Q: A tryptophan, the only one in the site, lies near a run of three prolines on this bacterial nucleotidyl transferase of the AbiEii/AbiGii toxin family. The binder is a 63-residue miniprotein.

Target: MKGLKNLSVKELAAYISEYLRKNDIEVVLTGGTCVSIYTKNKYVSLDLDFVVTRYIDMKKIKKLLGKIAFKEKGRHFKHKNIEYFIEFIPPPLSVGEESVKEISEIKVKKYLLKILSPTDCVKDRLAAFYHWNDRQSLYQALMVCKEQDVNLNELKRWSKNEGMINKFLDFKKELLI

Starting binder: MYRKYYRFHYFSYLKEAEKTGDEEMFKLLEKFKELFDSADDDDSDTSDELFNIMNKLYEAYEQ

The predicted pose of the binder on its target:
């Protein structure tokens, strides 16, 4: 417990991922904390959003997180001494309507963090902009594109399939500023 | 944001259940909809059950 409050968000995400994996629960980091990691904390999210990759009863997750002092409050798991909170999302892992095929891995010390690729992280943020007009998510997508090697041709293909080519053009216009 | 994720997948599974006539899927979807429409964001028991139902639907459909 003592060392957990001193971890960076990337270190904490990797720790939780490894802890759950050792107990047969596979998770993939998604959402705003992917942006935090890919922008080196230029954007900061307090939410660690994990998609579980196969069936698991929430009861088991609650028991395991309780052992490291994360207690459930509503949809979140909170720790008295840690500012980040954890949330679990049922499968499938998707960006808009498409399943995520490739999962990225980041090695943090000897821990392995499974995470959205930079391109899929941008898709995830763009999906919120496209479907819910979330301009905060648009700005997060732009930040990731400026910090990471992102496949723009794949973003265009995916945006067309989502029926959102006009909003993709808006995004691209802002990216080139 | 969460609710839109759940709503999207609910309709996807409903469409598949209608196509296949899978009665177990219909039963899970009916329970999910009742809980989802009445959900209180601060109610962990309801949140847990929504998670568990969606996870069961994934296992049954997405194998």
């Amino acid at each position: 417990m003592k060392g957990l409050k001193n971890l960076s968000v990337k270190e904490l995400a990797a720790y939780i991922s490894e802890y759950l994996r050792k107990n047969d629960i596979e998770v993939v980091l998604t959402g705003g904390t992917c942006v935090s990691i890919y922008t080196k904390n230029k954007y900061v999210s307090l939410d660690l959003d994990f998609v579980v990759t196969r069936y698991i009863d929430m009861k088991k997750i609650k028991k395991l997180l309780g052992k490291i002092a994360f207690k459930e409050k509503g949809r979140h798991f909170k720790h008295k001494n840690i500012e980040y909170f954890i949330e679990f999302i049922p499968p499938p892992l998707s960006v808009g309507e498409e399943s995520v095929k490739e999962i990225s891995e980041i090695k943090v010390k000897k821990y392995l963090l499974k995470i959205l690729s930079p391109t899929d992280c941008v898709k995830d943020r763009l999906a919120a902009f496209y479907h819910w007009n979330d301009r905060q998510s648009l700005y997060q997508a732009l930040m990731v594109c400026k910090e990471q090697d992102v496949n723009l041709n794949e973003l265009k293909r995916w945006s067309k399939n989502e029926g959102m080519i006009n909003k993709f053009l808006d995004f691209k216009k802002e990216l080139l500023i | 944001m969460y609710r839109k994720y759940y709503r999207f997948h609910y309709f996807s599974y409903l469409k598949e259940a209608e196509k296949t006539g899978d009665e177990e899927m219909f039963k899970l979807l009916e329970k999910f909809k009742e809980l989802f429409d009445s959900a209180d964001d601060d109610d962990s028991d309801t949140s847990d059950e929504l998670f568990n139902i969606m996870n069961k639907l994934y296992e049954a459909y997405e194998q």

How are the designs judged?

A: Every structure and every effect on binding here comes from computation, with nothing measured. Each design is compared with the current lead, initially the starting binder. Edited residues are always the binder's, and the residues they touch are the target's.

Q: What about Y2N+K4I+F8L+F51V? Tyr2 touches Arg75, Lys4 touches Trp132 and Phe8 touches Glu97, while Phe51 nestles among Val52, Ile56, Met58, Phe88, Ile89 and Pro90.

A: The modelled interface deteriorates. Asn2 hydrogen-bonds to Asp49 and Glu87, and Ile4 and Leu8 both meet Trp132, but Val51 keeps only Ile56 and Met58. Underfilling that hydrophobic pocket may outweigh the gains.

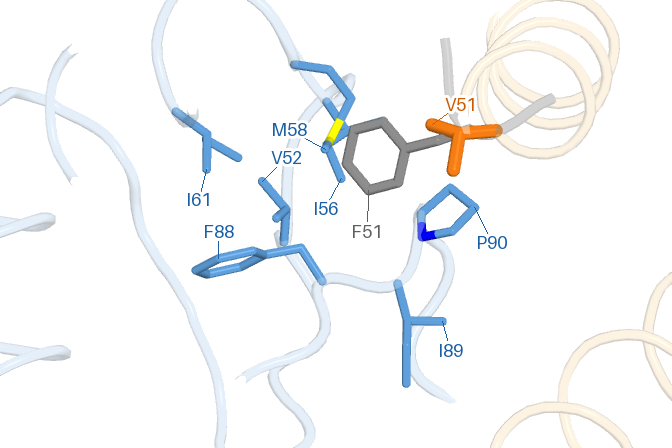
F51V beside target Ile56, Met58 and Phe88, with the old side chain gray, the new orange and the target blue. Dashes in these pictures mark polar contacts in a single prediction; only those that persist from model to model count as bonds in the text.

Q: And K4A+Y5H+D42N+F51L? Besides the changes at Lys4 and Phe51, this replaces Tyr5, which touches Ile89 and bonds to the Pro90 and Pro92 backbone, and Asp42, which grazes Gly74.

A: It is computed to be unfavorable. His5 lacks those hydrogen bonds and Leu51 reaches only Pro90; either loss could be responsible.

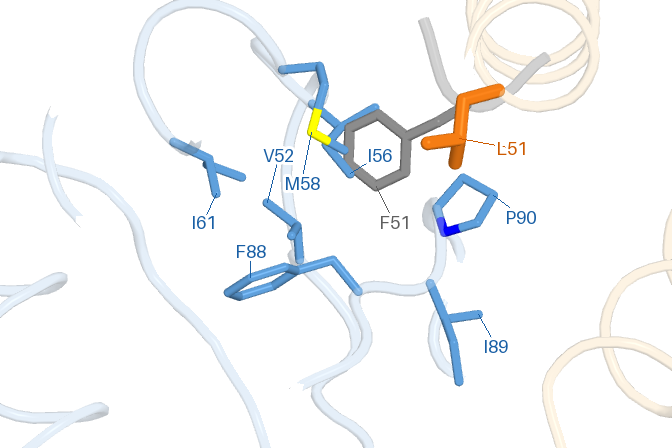
F51L with target Met58, Phe88 and Pro90.

Q: In Y2F+S44A+D48L+Y58Q, Tyr2 starts against Arg75, Ser44 bonds to the Gly74 backbone, Asp48 pairs with Lys62, and Tyr58 covers Pro91 and Pro92. What happens?

A: This is expected to reduce affinity greatly. No reliable binding arrangement emerges, so no individual edit can be blamed.

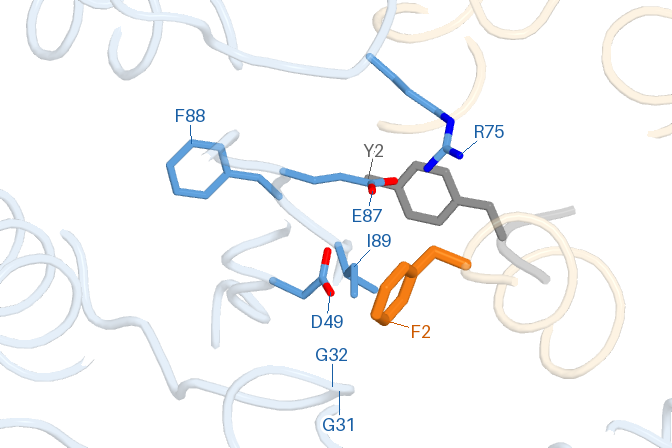
Y2F with target Arg75, Glu87 and Ile89.

Q: What does K4Q do alone, where Lys4 rests on Trp132?

A: The modelled interface is essentially unchanged. Gln4 rests on the same ring, suggesting the positive charge is dispensable.

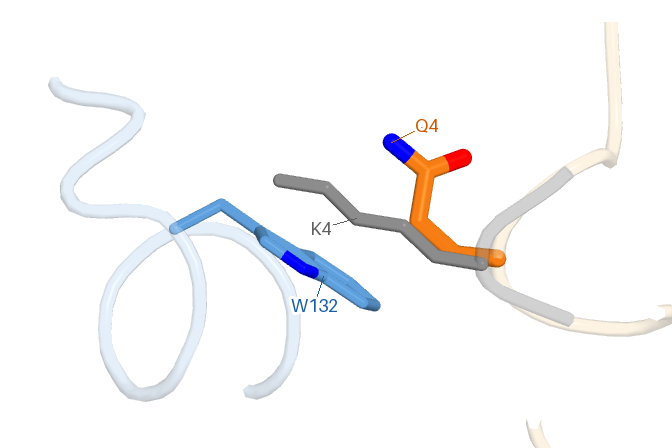
K4Q beside target Trp132.

Q: How about N55S? Asn55 touches the target's Tyr55 and Pro91 and bonds to the Ile56 backbone.

A: The modelled interface improves, and this becomes the current lead. Ser55 keeps only the Tyr55 contact, so the contacts don't explain the gain. A smaller side chain may simply sit more comfortably here.

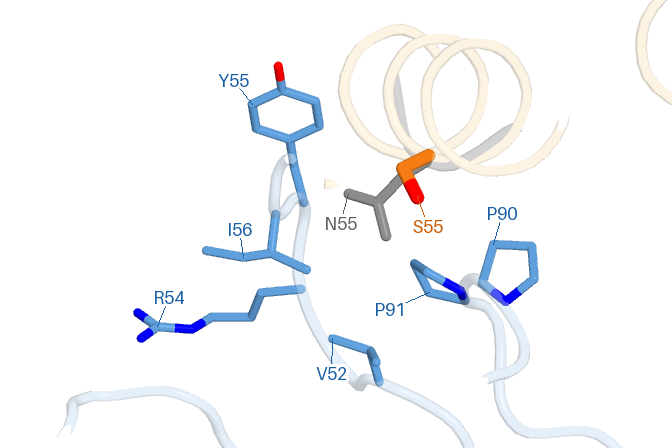
N55S with target Tyr55, Ile56 and Pro91.

Q: Phe8 lies against Glu97. What comes of F8Y?

A: It is computed to be neutral, so the current lead stays. Tyr8 makes the same contact, and its hydroxyl finds no evident partner.

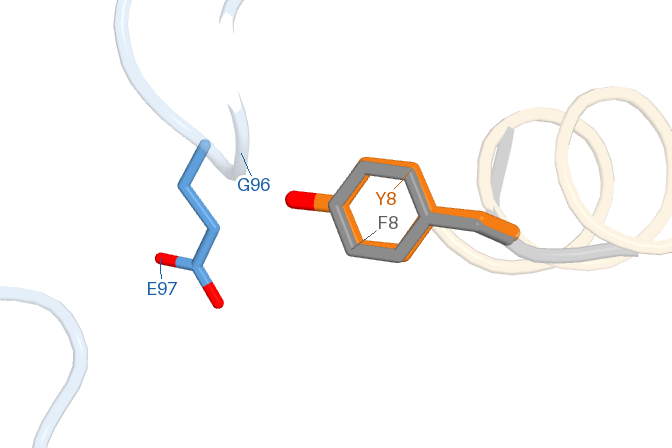
F8Y near target Gly96 and Glu97.

Q: Consider F8T+H9N+F51L+E59K. Phe8 meets Glu97, His9 meets Pro92, Phe51 fills its pocket, and Glu59 touches Tyr55.

A: The combination is computed to be strongly unfavorable, and its placement is uncertain. Removing several rings together may leave too little packing surface.

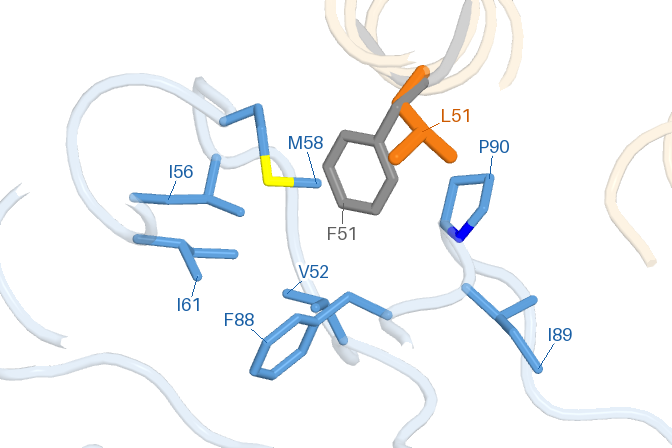
F51L laid onto the earlier design's pose, with target Met58, Phe88 and Pro90.

Q: What of Y6L+D41T+S47I+F51V? Tyr6 sits on Pro90, Asp41 and Ser47 skim Gly74 and Arg75, and Phe51 occupies the pocket.

A: The modelled interface deteriorates sharply. Leu6 retains Pro90 and Ile47 presses against Gly74 and Arg75, but Thr41 has no lasting contact and Val51 misses Val52, Phe88 and Ile89. The emptier pocket is again a suspect.

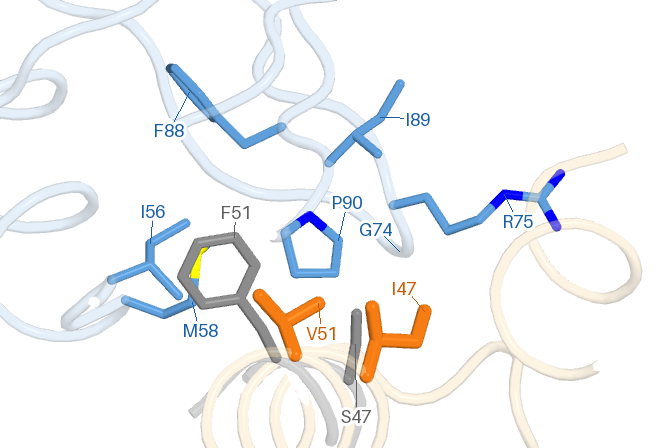
F51V and S47I with target Met58, Gly74, Arg75 and Phe88.

Q: And K4F+H9Y+N52V+Y58S? Lys4 touches Trp132, His9 touches Pro92, Asn52 meets Asp57 and bonds to the Met58 backbone, and Tyr58 spans Pro91 and Pro92.

A: That is expected to reduce affinity. Tyr9 gains a hydrogen bond to Ser94, but Val52 touches only Tyr55, Ser58 loses Pro92, and the binder's Tyr5 loses its Pro92 bond. Valine's side chain cannot hydrogen-bond, which may contribute.

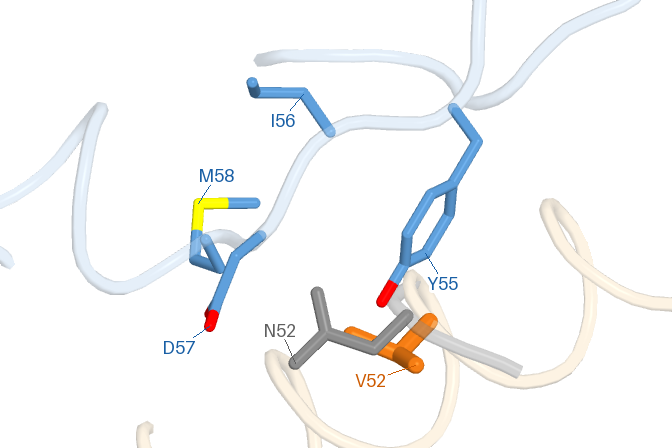
N52V with target Tyr55, Asp57 and Met58.

Q: Take Y2T+K4Q+F8M, where the old residues touch Arg75, Trp132 and Glu97, respectively.

A: This is expected to enhance affinity, and all three edits carry forward. Thr2 hydrogen-bonds to Glu87, Gln4 hydrogen-bonds to Trp132, and flexible Met8 lies along Gly96 and Glu97. Since K4Q alone is neutral, the gain probably involves the other edits.

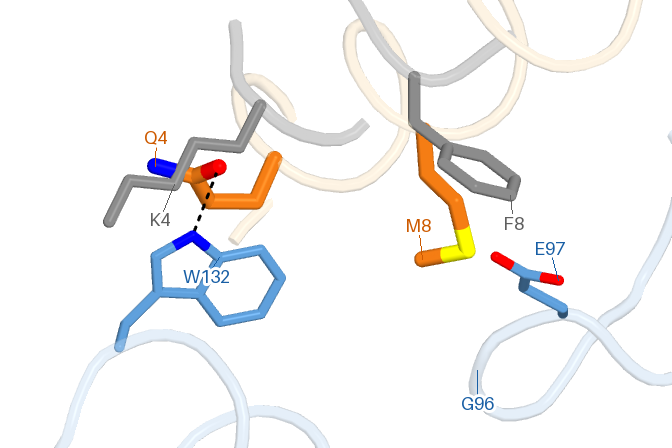
F8M and K4Q with target Gly96, Glu97 and Trp132.

Q: What about D48N+N52H+K56H+E59P? Asp48 pairs with Lys62 but sits near negative Glu72, Asn52 bonds to the Met58 backbone, Lys56 brushes Tyr55, and Glu59 rests on it.

A: The result is computed to be unfavorable. Asn48 trades the salt bridge for a hydrogen bond to Glu72, His52 shifts to Tyr55, and His56 and Pro59 make no stable contact. The lost backbone bond may matter, and proline could disturb the helix.

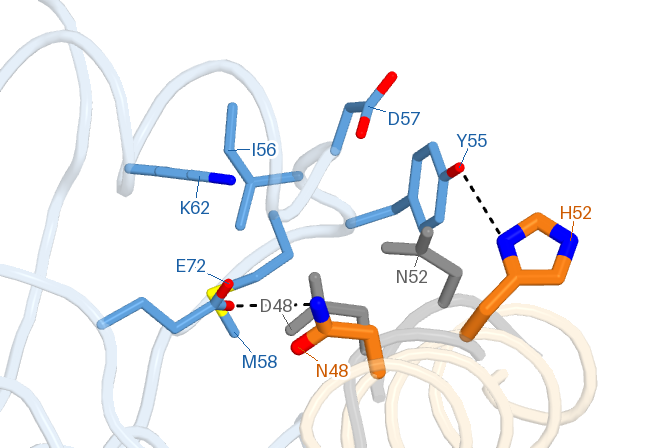
N52H and D48N with target Asp57, Met58, Lys62 and Glu72.

Q: How does T2F+M8L+F51W+S55D fare? Thr2 bonds to Glu87, Met8 touches Gly96 and Glu97, Phe51 fills the pocket, and Ser55 meets Tyr55.

A: A large drop in affinity is expected, with no dependable pose. Crowding by the larger rings is possible, but there are no contacts to confirm it.

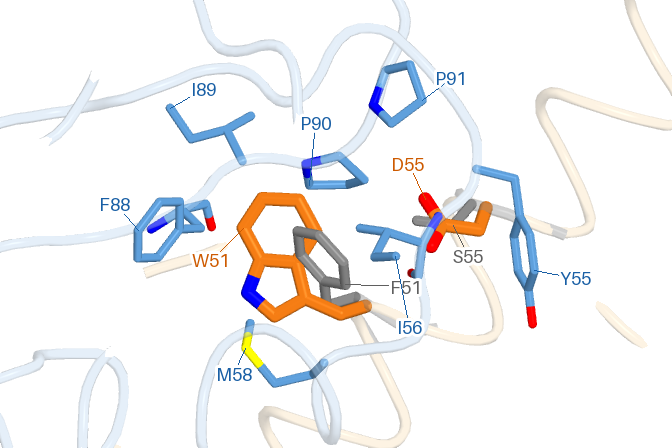
F51W and S55D laid onto the earlier design's pose, with target Tyr55, Met58 and Phe88.

Q: And S44W+N52M+S55W? Ser44 and Asn52 bond to the backbone of Gly74 and Met58, respectively, and Ser55 touches Tyr55.

A: The modelled interface deteriorates severely, and the binder cannot be placed with confidence. These small polar residues may occupy spaces too tight for so much bulk.

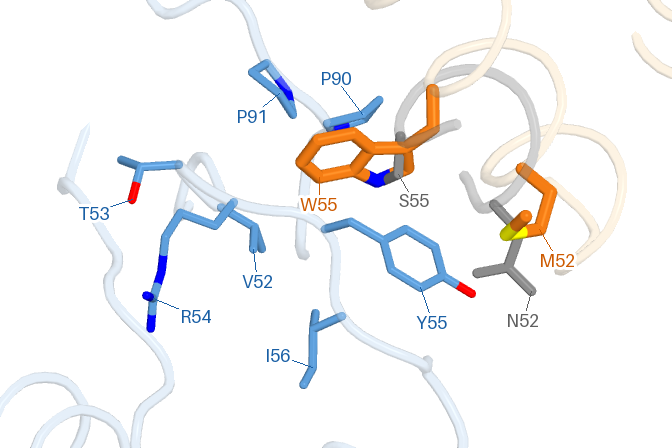
S55W and N52M with target Tyr55, Ile56 and Pro91.

Q: In R7E+S12I+D48S+E59K, Arg7 and Ser12 have no regular partner, Asp48 lies between Lys62 and Glu72, and Glu59 touches Tyr55. What follows?

A: It is computed to be favorable and becomes the current lead. Glu7 hydrogen-bonds to Trp132, Ile12 meets Glu97, and the binder's Met8 extends to His131 and Trp132, though Lys59 only grazes Tyr55. Ser48 bonds to Glu72, plausibly relieving charge repulsion, but the credit can't be divided.

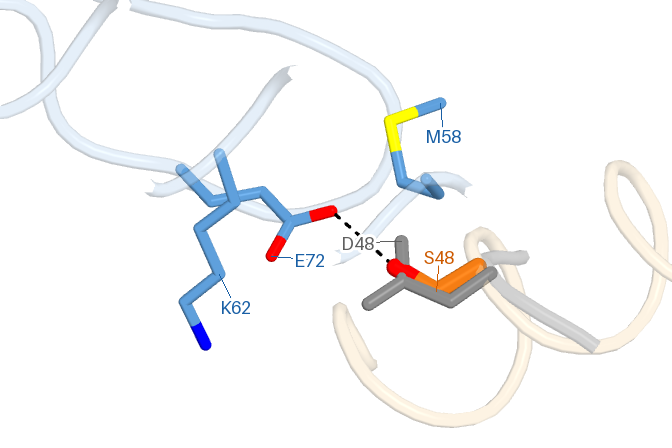
D48S with target Met58, Lys62 and Glu72.

Q: What about M1S+Y13F+M54S+K56D? Met1 skims Arg125 and Asp134, Tyr13 skims Pro91 and Pro92, Met54 rests on Pro90, and Lys56 brushes Tyr55.

A: The modelled interface improves, and these edits are kept. Phe13 settles on Pro92 and Ser54 retains Pro90. The binder's Tyr5 swaps its backbone bonds with Pro90 and Pro91 for bonds to Asp124 and Arg125. That rearrangement may help, though which edit causes it is unclear.

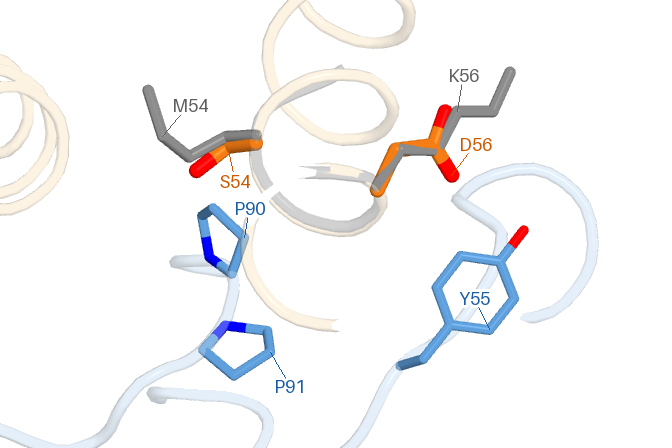
M54S and K56D with target Tyr55, Pro90 and Pro91.

Q: What does F51L do by itself, with Phe51 still in its pocket?

A: It is expected to reduce affinity sharply. Leu51 keeps only Met58 and Pro90, while the binder's Ser48 and Asn52 lose their bonds to Lys62 and the Met58 backbone. This isolates position 51, whose ring apparently both fills the pocket and holds its neighbors in place.

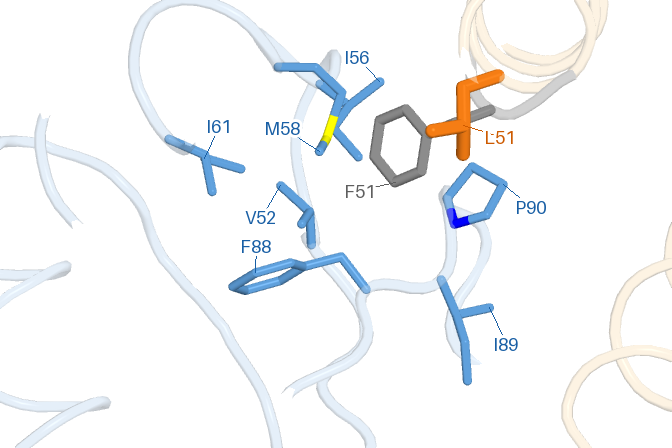
F51L among target Val52, Ile56, Met58, Phe88 and Pro90.

Q: And E7D+K15F+S44L? Glu7 bonds to Trp132, Lys15 forms a salt bridge with Glu97, and Ser44 touches Glu72 and bonds to the Gly74 backbone.

A: This is computed to be highly unfavorable. Asp7 preserves the Trp132 bond, but Phe15 loses Glu97, Leu44 hardly reaches Gly74, and the binder's Asp41 loses a backbone bond to Arg75. The missing polar links are the likely cost.

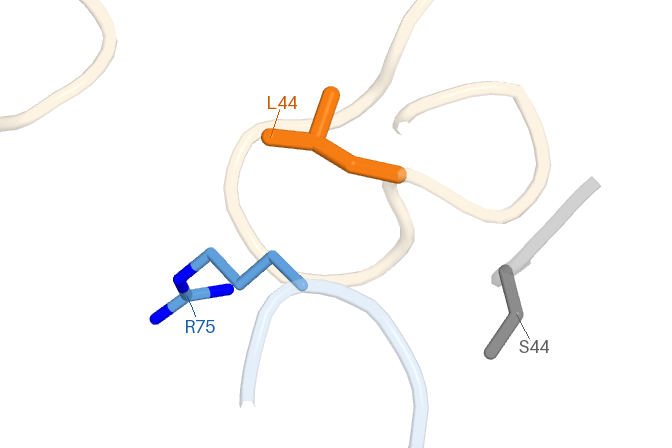
S44L near target Arg75, with the old binder laid onto the new pose.

Q: Consider Q4V+M8R+F51W+S55W. Gln4 touches Trp132, Met8 spans Gly96, Glu97, His131 and Trp132, Phe51 fills the pocket, and Ser55 touches Tyr55 and now bonds to the Ile56 backbone.

A: The modelled interface deteriorates. Both new tryptophans make broad contact and Arg8 pairs with Asp124, but Arg8 leaves His131 and Trp132, and the binder's Thr2 loses its Glu87 bond. The added bulk may shift the binder at the expense of other contacts.

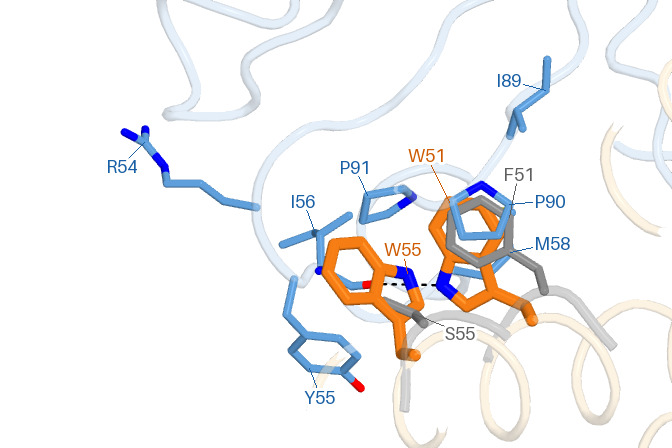
F51W and S55W with target Tyr55, Ile56, Met58 and Pro90.

Q: How about Q4E+F51L+K59R? Gln4 rests on Trp132, Phe51 in the pocket and Lys59 on Tyr55.

A: This is expected to reduce affinity substantially. Arg59 keeps Tyr55, Glu4 brings negative charge near Asp134, and Leu51 misses Val52, Phe88 and Ile89. Given its effect alone, F51L could account for the loss.

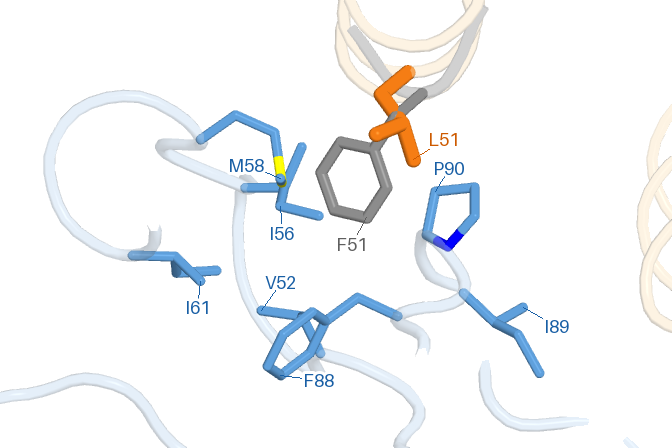
F51L with target Ile56, Met58, Phe88 and Pro90.

Q: Which design is best overall?

A: The one accumulating N55S, Y2T+K4Q+F8M, R7E+S12I+D48S+E59K and M1S+Y13F+M54S+K56D. Its interface is confidently predicted and is computed to be far more favorable than the starting one.

Final binder: STRQYYEMHYFIFLKEAEKTGDEEMFKLLEKFKELFDSADDDDSDTSSELFNISSDLYKAYEQ

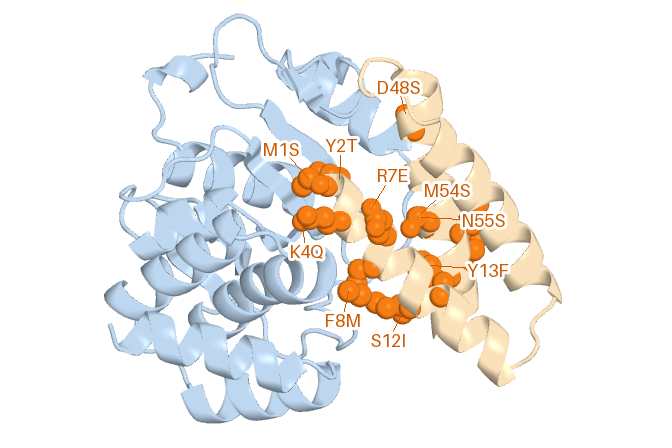
The whole final complex, target pale blue and binder pale orange, with side chains that differ from the start as orange spheres.

Q: What does this target want from a binder?

A: Above all, the predictions favor phenylalanine at binder position 51, in the hydrophobic pocket around the target's Met58 and Phe88. Leucine there is unfavorable by itself, and no design with valine or tryptophan improves. Around it they favor compact polar residues: the binder's Ser44, Asn52 and Ser55 bond to the target backbone, and Ser48 sits between the target's Lys62 and Glu72.

The best design also lays binder rings at positions 6, 9, 13 and 58 against the target's prolines. Its first helix offers Thr2 to Glu87, Tyr5 to Asp124 and Arg125, Glu7 and Met8 to Trp132, and Lys15 to Glu97. Most of these preferences come from combined edits and are less certain. The predictions argue against underfilling the pocket, putting bulky side chains at binder positions 44, 52 and 55, and giving up backbone hydrogen bonds for extra hydrophobic surface.